# Side-chain changes in a minibinder against a nucleoside 2-deoxyribosyltransferase

Target, a nucleoside 2-deoxyribosyltransferase from Streptomycetaceae: MSMEPIVMTELSDAELAADARRTMRVFLAAPSLRLTGPADGVFSLALRGRISALREALLDAGVSVFSTHHDDVWTTRGVGVGLRVPSAFRAMQSADLAIAYVGSPLSAGVGMELGWATALRKPVVLLVDKAVAHSPMISTLEEVSPVLPLEFDTSWTDSQLRHTIITALDWADTSVTYPEAS

Starting minibinder, 73 residues: SPSTPRGRRREAQKQAELLEVMWDFAEAFRERAGRAVREGEPVAEAILDPEWLTPLLGRANEQIAAINERFAQ

A model of the two together, with the target as the first chain:
């Protein structure tokens, strides 16, 4: 498929805030070499594939996605211009929802992004490995920010992954500011 | 192997310990942000301060590495 050249545009703080009311903005918090350093070590092809599949499922659901694992722009399927942000923290500030990958390997970078989300009172979906038992820690997160833990199984089919994403987004709709235009 | 009952239990234990490090890290951000609000300081400046953040991130990385090493044995 041939595409027109994409023109990347930097948006002011006011424009970022205004644009957020057009589509839901999801910050995908997943392991990234930029935040984790050599101690997180080895990114398997399977891990990269899972993070990419999560991102693609979100884009197919019609939301804007930011992921430090992929690039530094808000991306929306079918929109030819990425919305550049100056930093991952600024992306989190403009996010409506954070979805955090809590699987092996876990990274300090994901922990930092979760810390940002909870400090900024963003709704959070935790995609937790099904092997992780119910933790008192998840209950504590719910006391200080809206949190939804959803089980994530690395052997999920595309259909199961899509269902999980739809569940996350439906929950987030009830946690996001109501439209003002009515 | 994570496909056996014993392997699944061991993997669950590893993930629980890693999640606890992640939670402690997130609590540090919440406490720092709460202090900034009480003191009338911008939250972003407080939680991005390199003198506070860099040692916190280094400590989290060390804890994660230690857990990963212990469960690799």

The site is largely nonpolar. A target helix bearing V110, G111, M112, L114, G115, W116, T118 and A119 runs through it, flanked by V102, loop residue L106, M137, L141 and F89. Binder helix 1 lies along this surface from Q15 to A33, while helix 2 brings A44, I47 and L48 against target F89.

All structures and binding effects described here are computed, and none has been measured in a laboratory. Each mutant is compared with the template, meaning the best design up to that point, initially the starting sequence.

## A12E

A12E is predicted to weaken binding. Binder A12, on helix 1, only grazes target loop residue A131, and the mutant cannot be placed reliably on the target. So faint a contact does not explain the loss. Alanine stays.

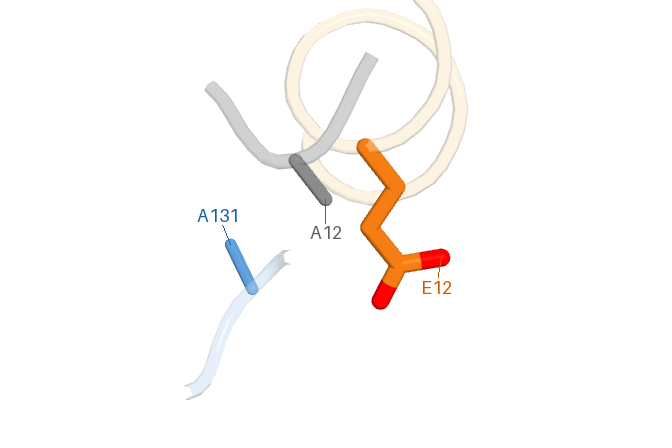
A12E beside target A131, with the old side chain gray, the new one orange and target residues blue. Dashes in these pictures mark polar contacts in a single prediction; the description keeps to bonds found in a majority of the models.

## M22Y

Predicted binding weakens with M22Y. In the template, this helix 1 methionine sits among target V102, L106, V110 and L114, whereas the mutant has no dependable bound model. A flexible nonpolar chain probably fits this hydrophobic pocket better than a rigid ring with a polar tip. The template keeps M22.

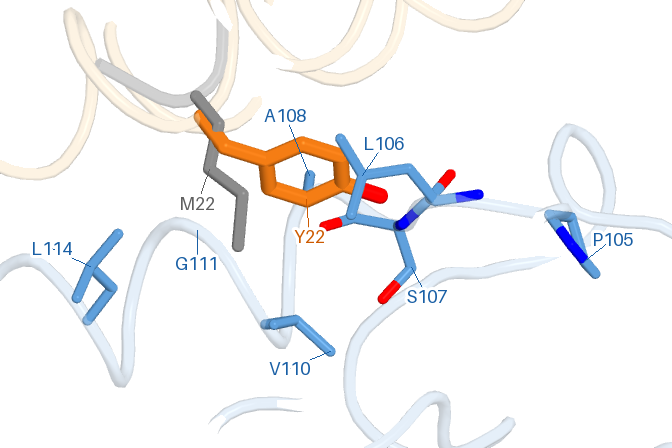
M22Y laid onto the template's pose, near target L106, V110, G111 and L114.

## A44V

A44V, on helix 2, is expected to weaken binding. Binder A44 rests against target F89, and the mutant's position on the target is uncertain. There may be room for little more than a methyl group here, and valine's β-branching also suits a helix less well. The change is dropped.

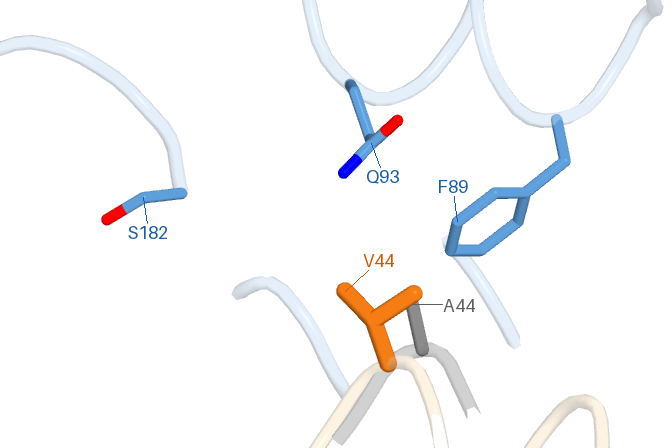
A44V with target F89, Q93 and S182.

## F25V

F25V is predicted to strengthen binding. The helix 1 phenylalanine lies over target G111 and M112, while valine retains only G111. Elsewhere, binder L19 gains contact with target L106, and binder L57 with target M112. Glycine leaves the target backbone open to close approach, so a smaller residue opposite it may let the rest of the binder settle more snugly. This mutant becomes the template.

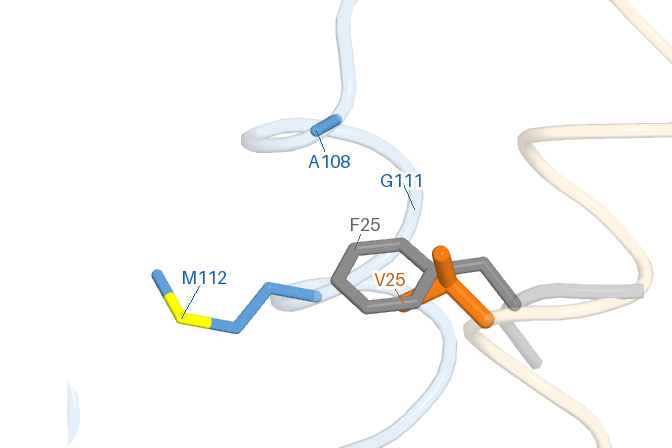
F25V with target A108, G111 and M112.

## L19Q+E20W

Together, L19Q+E20W weaken predicted binding. On helix 1, L19 lies against target L106, M137 and I138, while E20 only brushes M137. No trustworthy complex emerges for the mutant. Putting a polar amide into that nonpolar cluster is a plausible cost, but its effect cannot be separated from that of the bulky tryptophan. Neither change is kept.

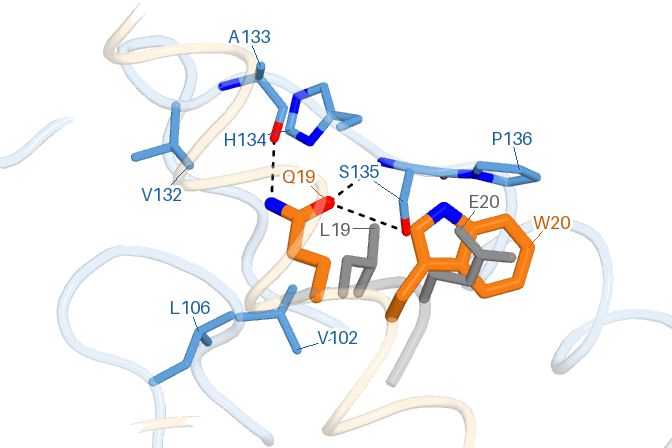
L19Q+E20W with target V102, L106 and V132 through P136.

## L18F+M22L

L18F+M22L is predicted to leave binding about the same. Binder F18 keeps the leucine's contact with target L106 and adds S104. Binder L22 meets target V102, V110 and G111, as methionine does, and also reaches L106 and L114.

Nearby, binder Q15 trades a hydrogen bond to target S104 for contact with D129, binder L19 exchanges target L106 for V102, and binder I64 reaches target L106. Gains and losses may cancel. The pocket appears to accept another aliphatic residue, at least alongside F18, but the template retains L18 and M22.

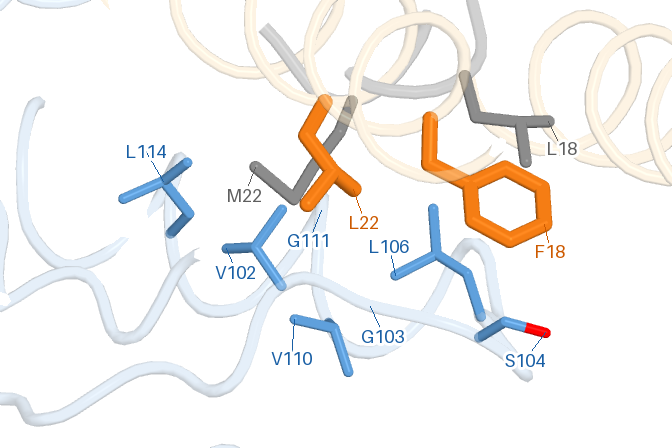
L18F+M22L with target V102, S104, L106, V110 and L114.

## A26L

With A26L, computed binding is essentially unchanged. The helix 1 alanine touches target L114, and leucine extends to T118 and L141 as well. There seems to be space for a larger nonpolar side chain, yet touching more of the target brings no clear benefit. A26 remains.

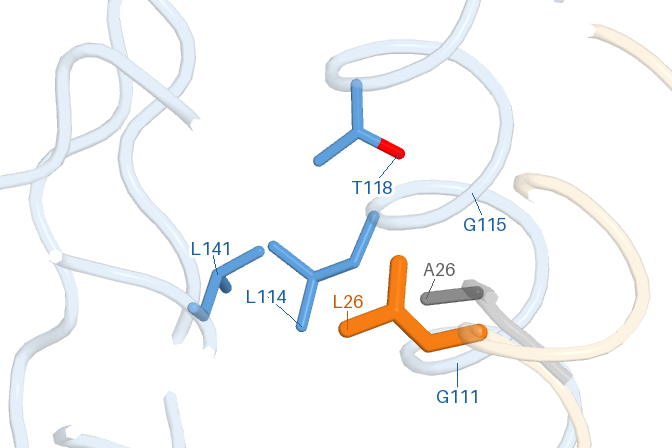
A26L with target L114, T118 and L141.

## L19V

L19V is predicted to weaken binding greatly. Binder L19 bridges target L106, M137 and I138, and with valine the bound arrangement is unresolved. Since both residues are nonpolar, hydrophobicity alone appears insufficient. Valine is shorter and branches next to the backbone, which may cost both reach and helix stability. Leucine is retained.

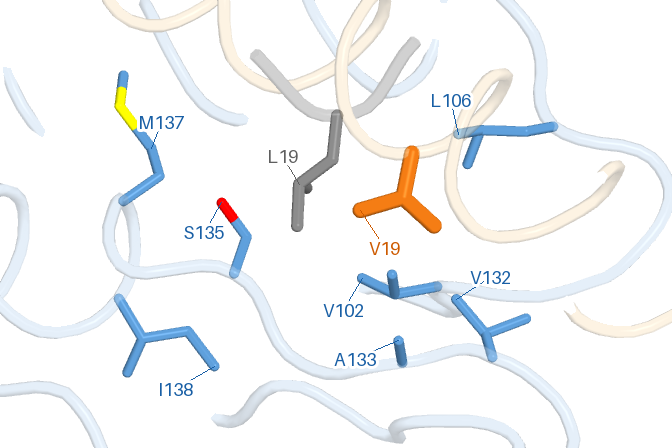
L19V with target V102, L106, M137 and I138.

## W23S

A large drop in predicted binding follows W23S. The helix 1 tryptophan spreads across target M137, T140, L141 and V144, while the serine mutant yields no reliable placement. A small polar side chain presumably cannot replace the broad cover that the indole ring gives this mostly hydrophobic patch. W23 stays.

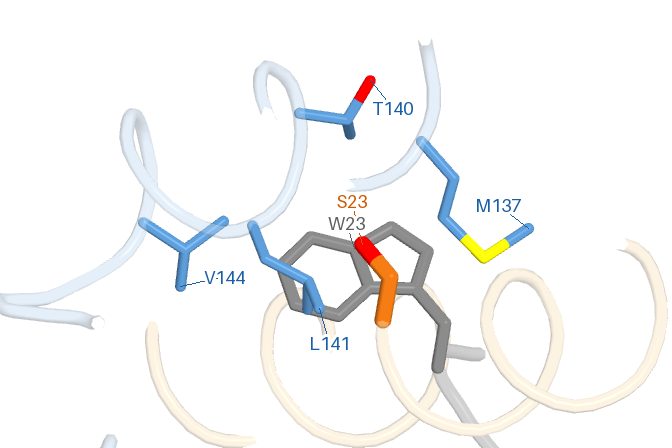
W23S with target M137, T140, L141 and V144.

## V25I+L48E

The V25I+L48E mutant is expected to bind more weakly. Binder I25 adds target A108 and M112 to valine's contact with G111. On helix 2, L48 sits against target F89, whereas E48 only skims S87 and F89. Binder L19 also loses target L106, and binder I64 loses target S107 and A108.

A carboxylate is probably a poor substitute for leucine beside the aromatic ring, and isoleucine may hold helix 1 farther out. Either could account for the result, and neither is carried forward.

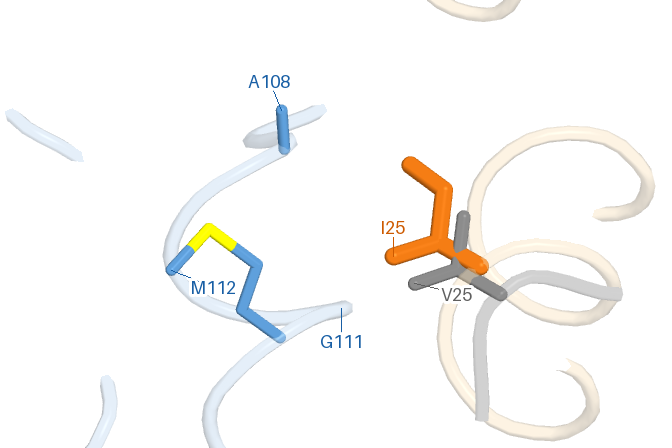
The V25I change with target A108, G111 and M112.

## E11D+A44V

E11D+A44V is predicted to weaken binding sharply. Binder E11, on helix 1, makes only glancing contact with target S104, and binder A44 faces target F89. The mutant's contacts cannot be assigned with confidence. A44V alone is unfavorable in the starting design and likely contributes here, while aspartate may destabilize the helix. Because the templates differ, the larger loss cannot be pinned on E11D. Both changes are discarded.

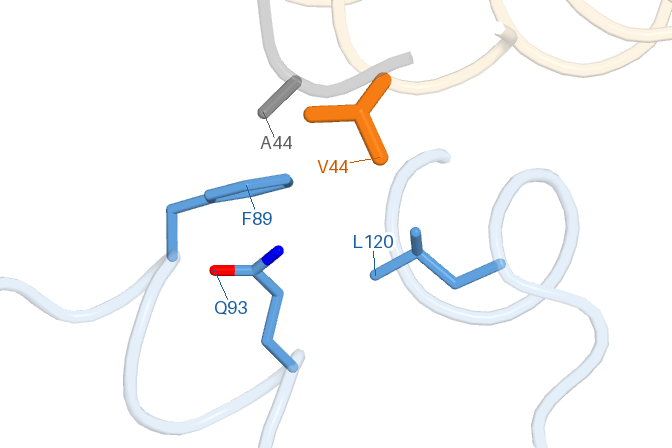
The A44V change with target F89, Q93 and L120.

## L19A

Modelled binding weakens with L19A. The change removes most of the side chain that reaches target L106, M137 and I138, and leaves the complex poorly defined. Alanine costs less than valine despite being smaller, so length is probably only part of the explanation, with alanine's preference for helices perhaps softening the loss. The template keeps L19.

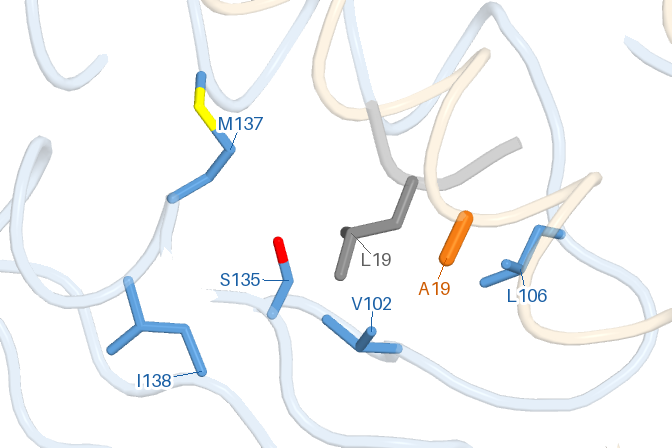
L19A with target V102, L106, M137 and I138.

## V37R+L57I

V37R+L57I is predicted to strengthen binding. On helix 1, V37 has no consistent partner, but arginine hydrogen-bonds to the backbone of target A119 and lies against target R121, despite their like charges. On helix 3, L57 contacts target M112, whereas I57 only grazes A108 and M112. Binder L19 loses its contact with target L106.

The new hydrogen bond is an appealing explanation, although neither change is tested alone. Both enter the template, joining F25V.

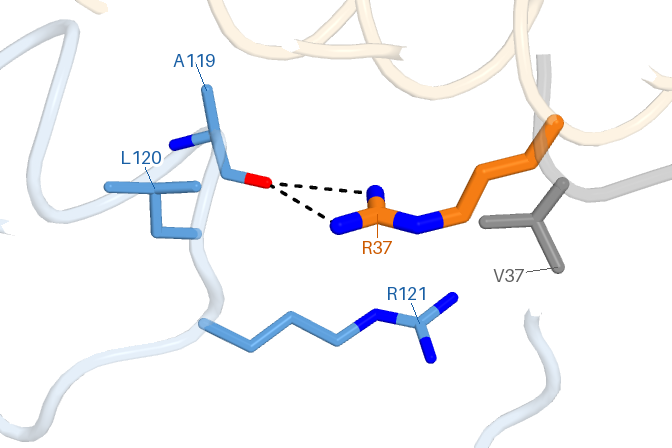
The V37R change with target A119, L120 and R121.

## A44M

A44M is expected to weaken binding severely. It puts a long side chain where binder A44 meets target F89, and no convincing bound structure results. Branched valine and flexible methionine both fare worse than alanine, which suggests that helix 2 approaches too closely to allow extra bulk. A44 is retained.

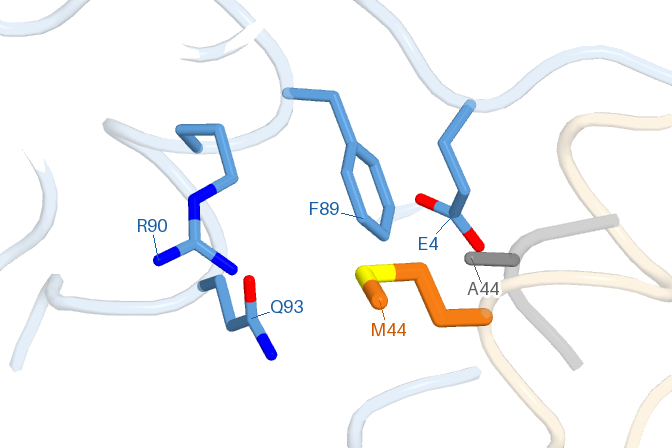
A44M with target E4, F89, R90 and Q93.

## M22E

Predicted binding is far weaker with M22E. In this template, binder M22 nestles among target V102, V110 and L114, while the mutant's placement is unreliable. Glutamate would have to shed water to enter this nonpolar pocket, and none of those residues could offset its charge. Methionine stays.

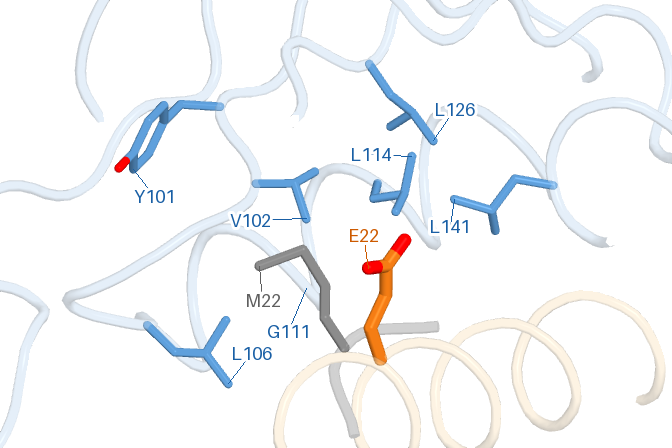
M22E laid onto the template's pose, near target V102, L106, L114 and L141.

## L18F+R30E

L18F+R30E is predicted to weaken binding substantially. On helix 1, L18 contacts target L106 and R30 lightly touches target T118. The mutant gives no credible model of the interface. L18F is tolerated alongside M22L, so suspicion falls on the charge reversal, but R30E is not isolated and the arginine's faint contact does not explain so large a loss. The template is unchanged.

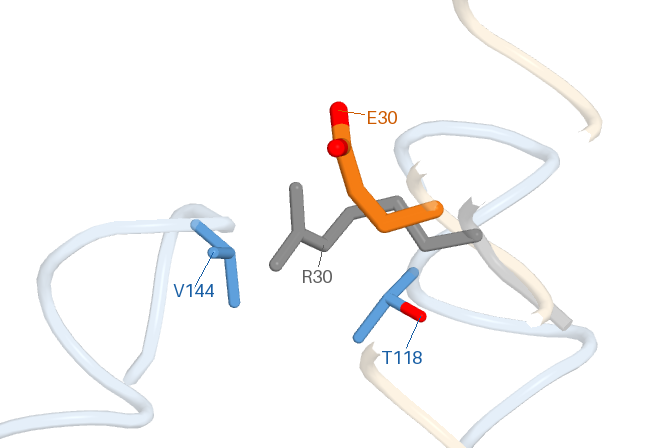
The R30E change with target T118 and V144.

## F29V

F29V is predicted to strengthen binding greatly. The helix 1 phenylalanine covers target M112, G115 and W116, and valine keeps M112 and G115. Binder L19, V25 and A26 gain contacts with target L106, M112 and G111, respectively. Binder Q15, A33 and R37 lose their respective packing against target S104, A119 and R121.

As at position 25, valine replaces an aromatic ring opposite a target glycine. The middle of helix 1 may then seat more closely, outweighing the losses toward its ends. F29V is carried into the template.

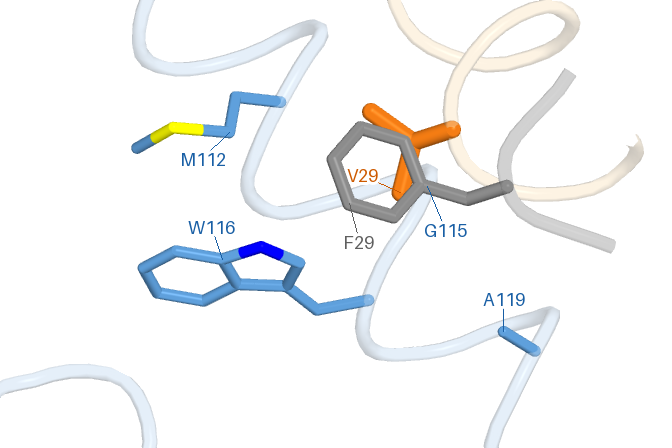
F29V with target M112, G115, W116 and A119.

## V29Q+N61Y

With V29Q+N61Y, computed binding weakens steeply. Binder V29 lies on target M112 and G115, while binder N61, on helix 3, just reaches target T36, G37 and A108. How the mutant would sit is unclear. A longer, polar glutamine probably suits the close approach at G115 poorly, though tyrosine could also crowd the interface. Neither change is adopted.

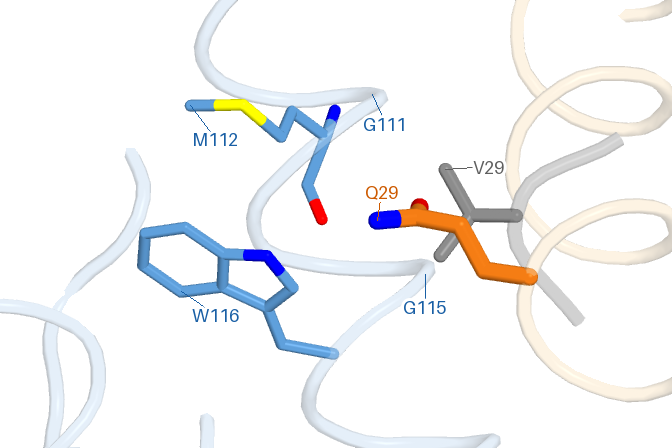
The V29Q change with target G111, M112, G115 and W116.

## The final design and what the target favors

The best design carries F25V+F29V+V37R+L57I. It is predicted to bind far more strongly than the starting design, and its interface is modelled with confidence.

Final sequence: SPSTPRGRRREAQKQAELLEVMWDVAEAVRERAGRARREGEPVAEAILDPEWLTPLIGRANEQIAAINERFAQ

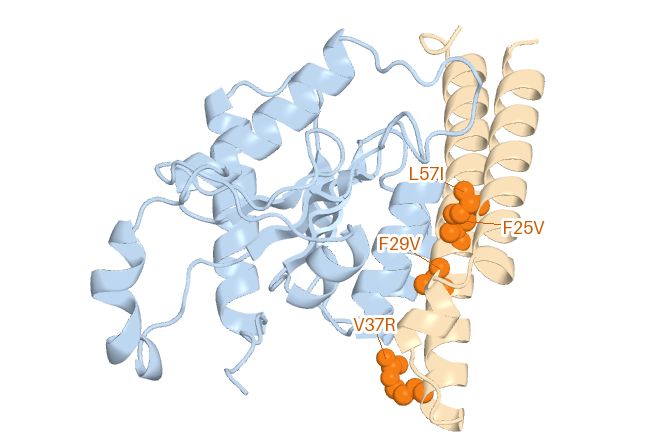
The whole final complex, with the target pale blue, the binder pale orange and side chains that differ from the start as orange spheres.

The predictions favor a binder helix with compact nonpolar side chains opposite target G111 and G115. Valine outperforms phenylalanine at both binder positions 25 and 29, even though the smaller residue itself touches less of the target.

Beside that stretch, larger hydrophobic residues are preferred. Leucine suits binder position 19, near target L106, better than valine or alanine. Position 22 favors methionine, or possibly leucine, in the pocket at target V102 and V110, and position 23 favors tryptophan over target M137 and L141. Around target F89, the favored arrangement is a small alanine at binder position 44 supported by nonpolar I47 and L48. Binder R37, hydrogen-bonded to the target A119 backbone, and binder I57, against target M112 in the final model, are supported only as a pair.

The predictions argue against shortening binder L19 or W23, placing glutamate or tyrosine at position 22, and enlarging A44. Glutamine at 19 or 29 and glutamate at 30 or 48 also look unfavorable, although that evidence comes only from double mutants.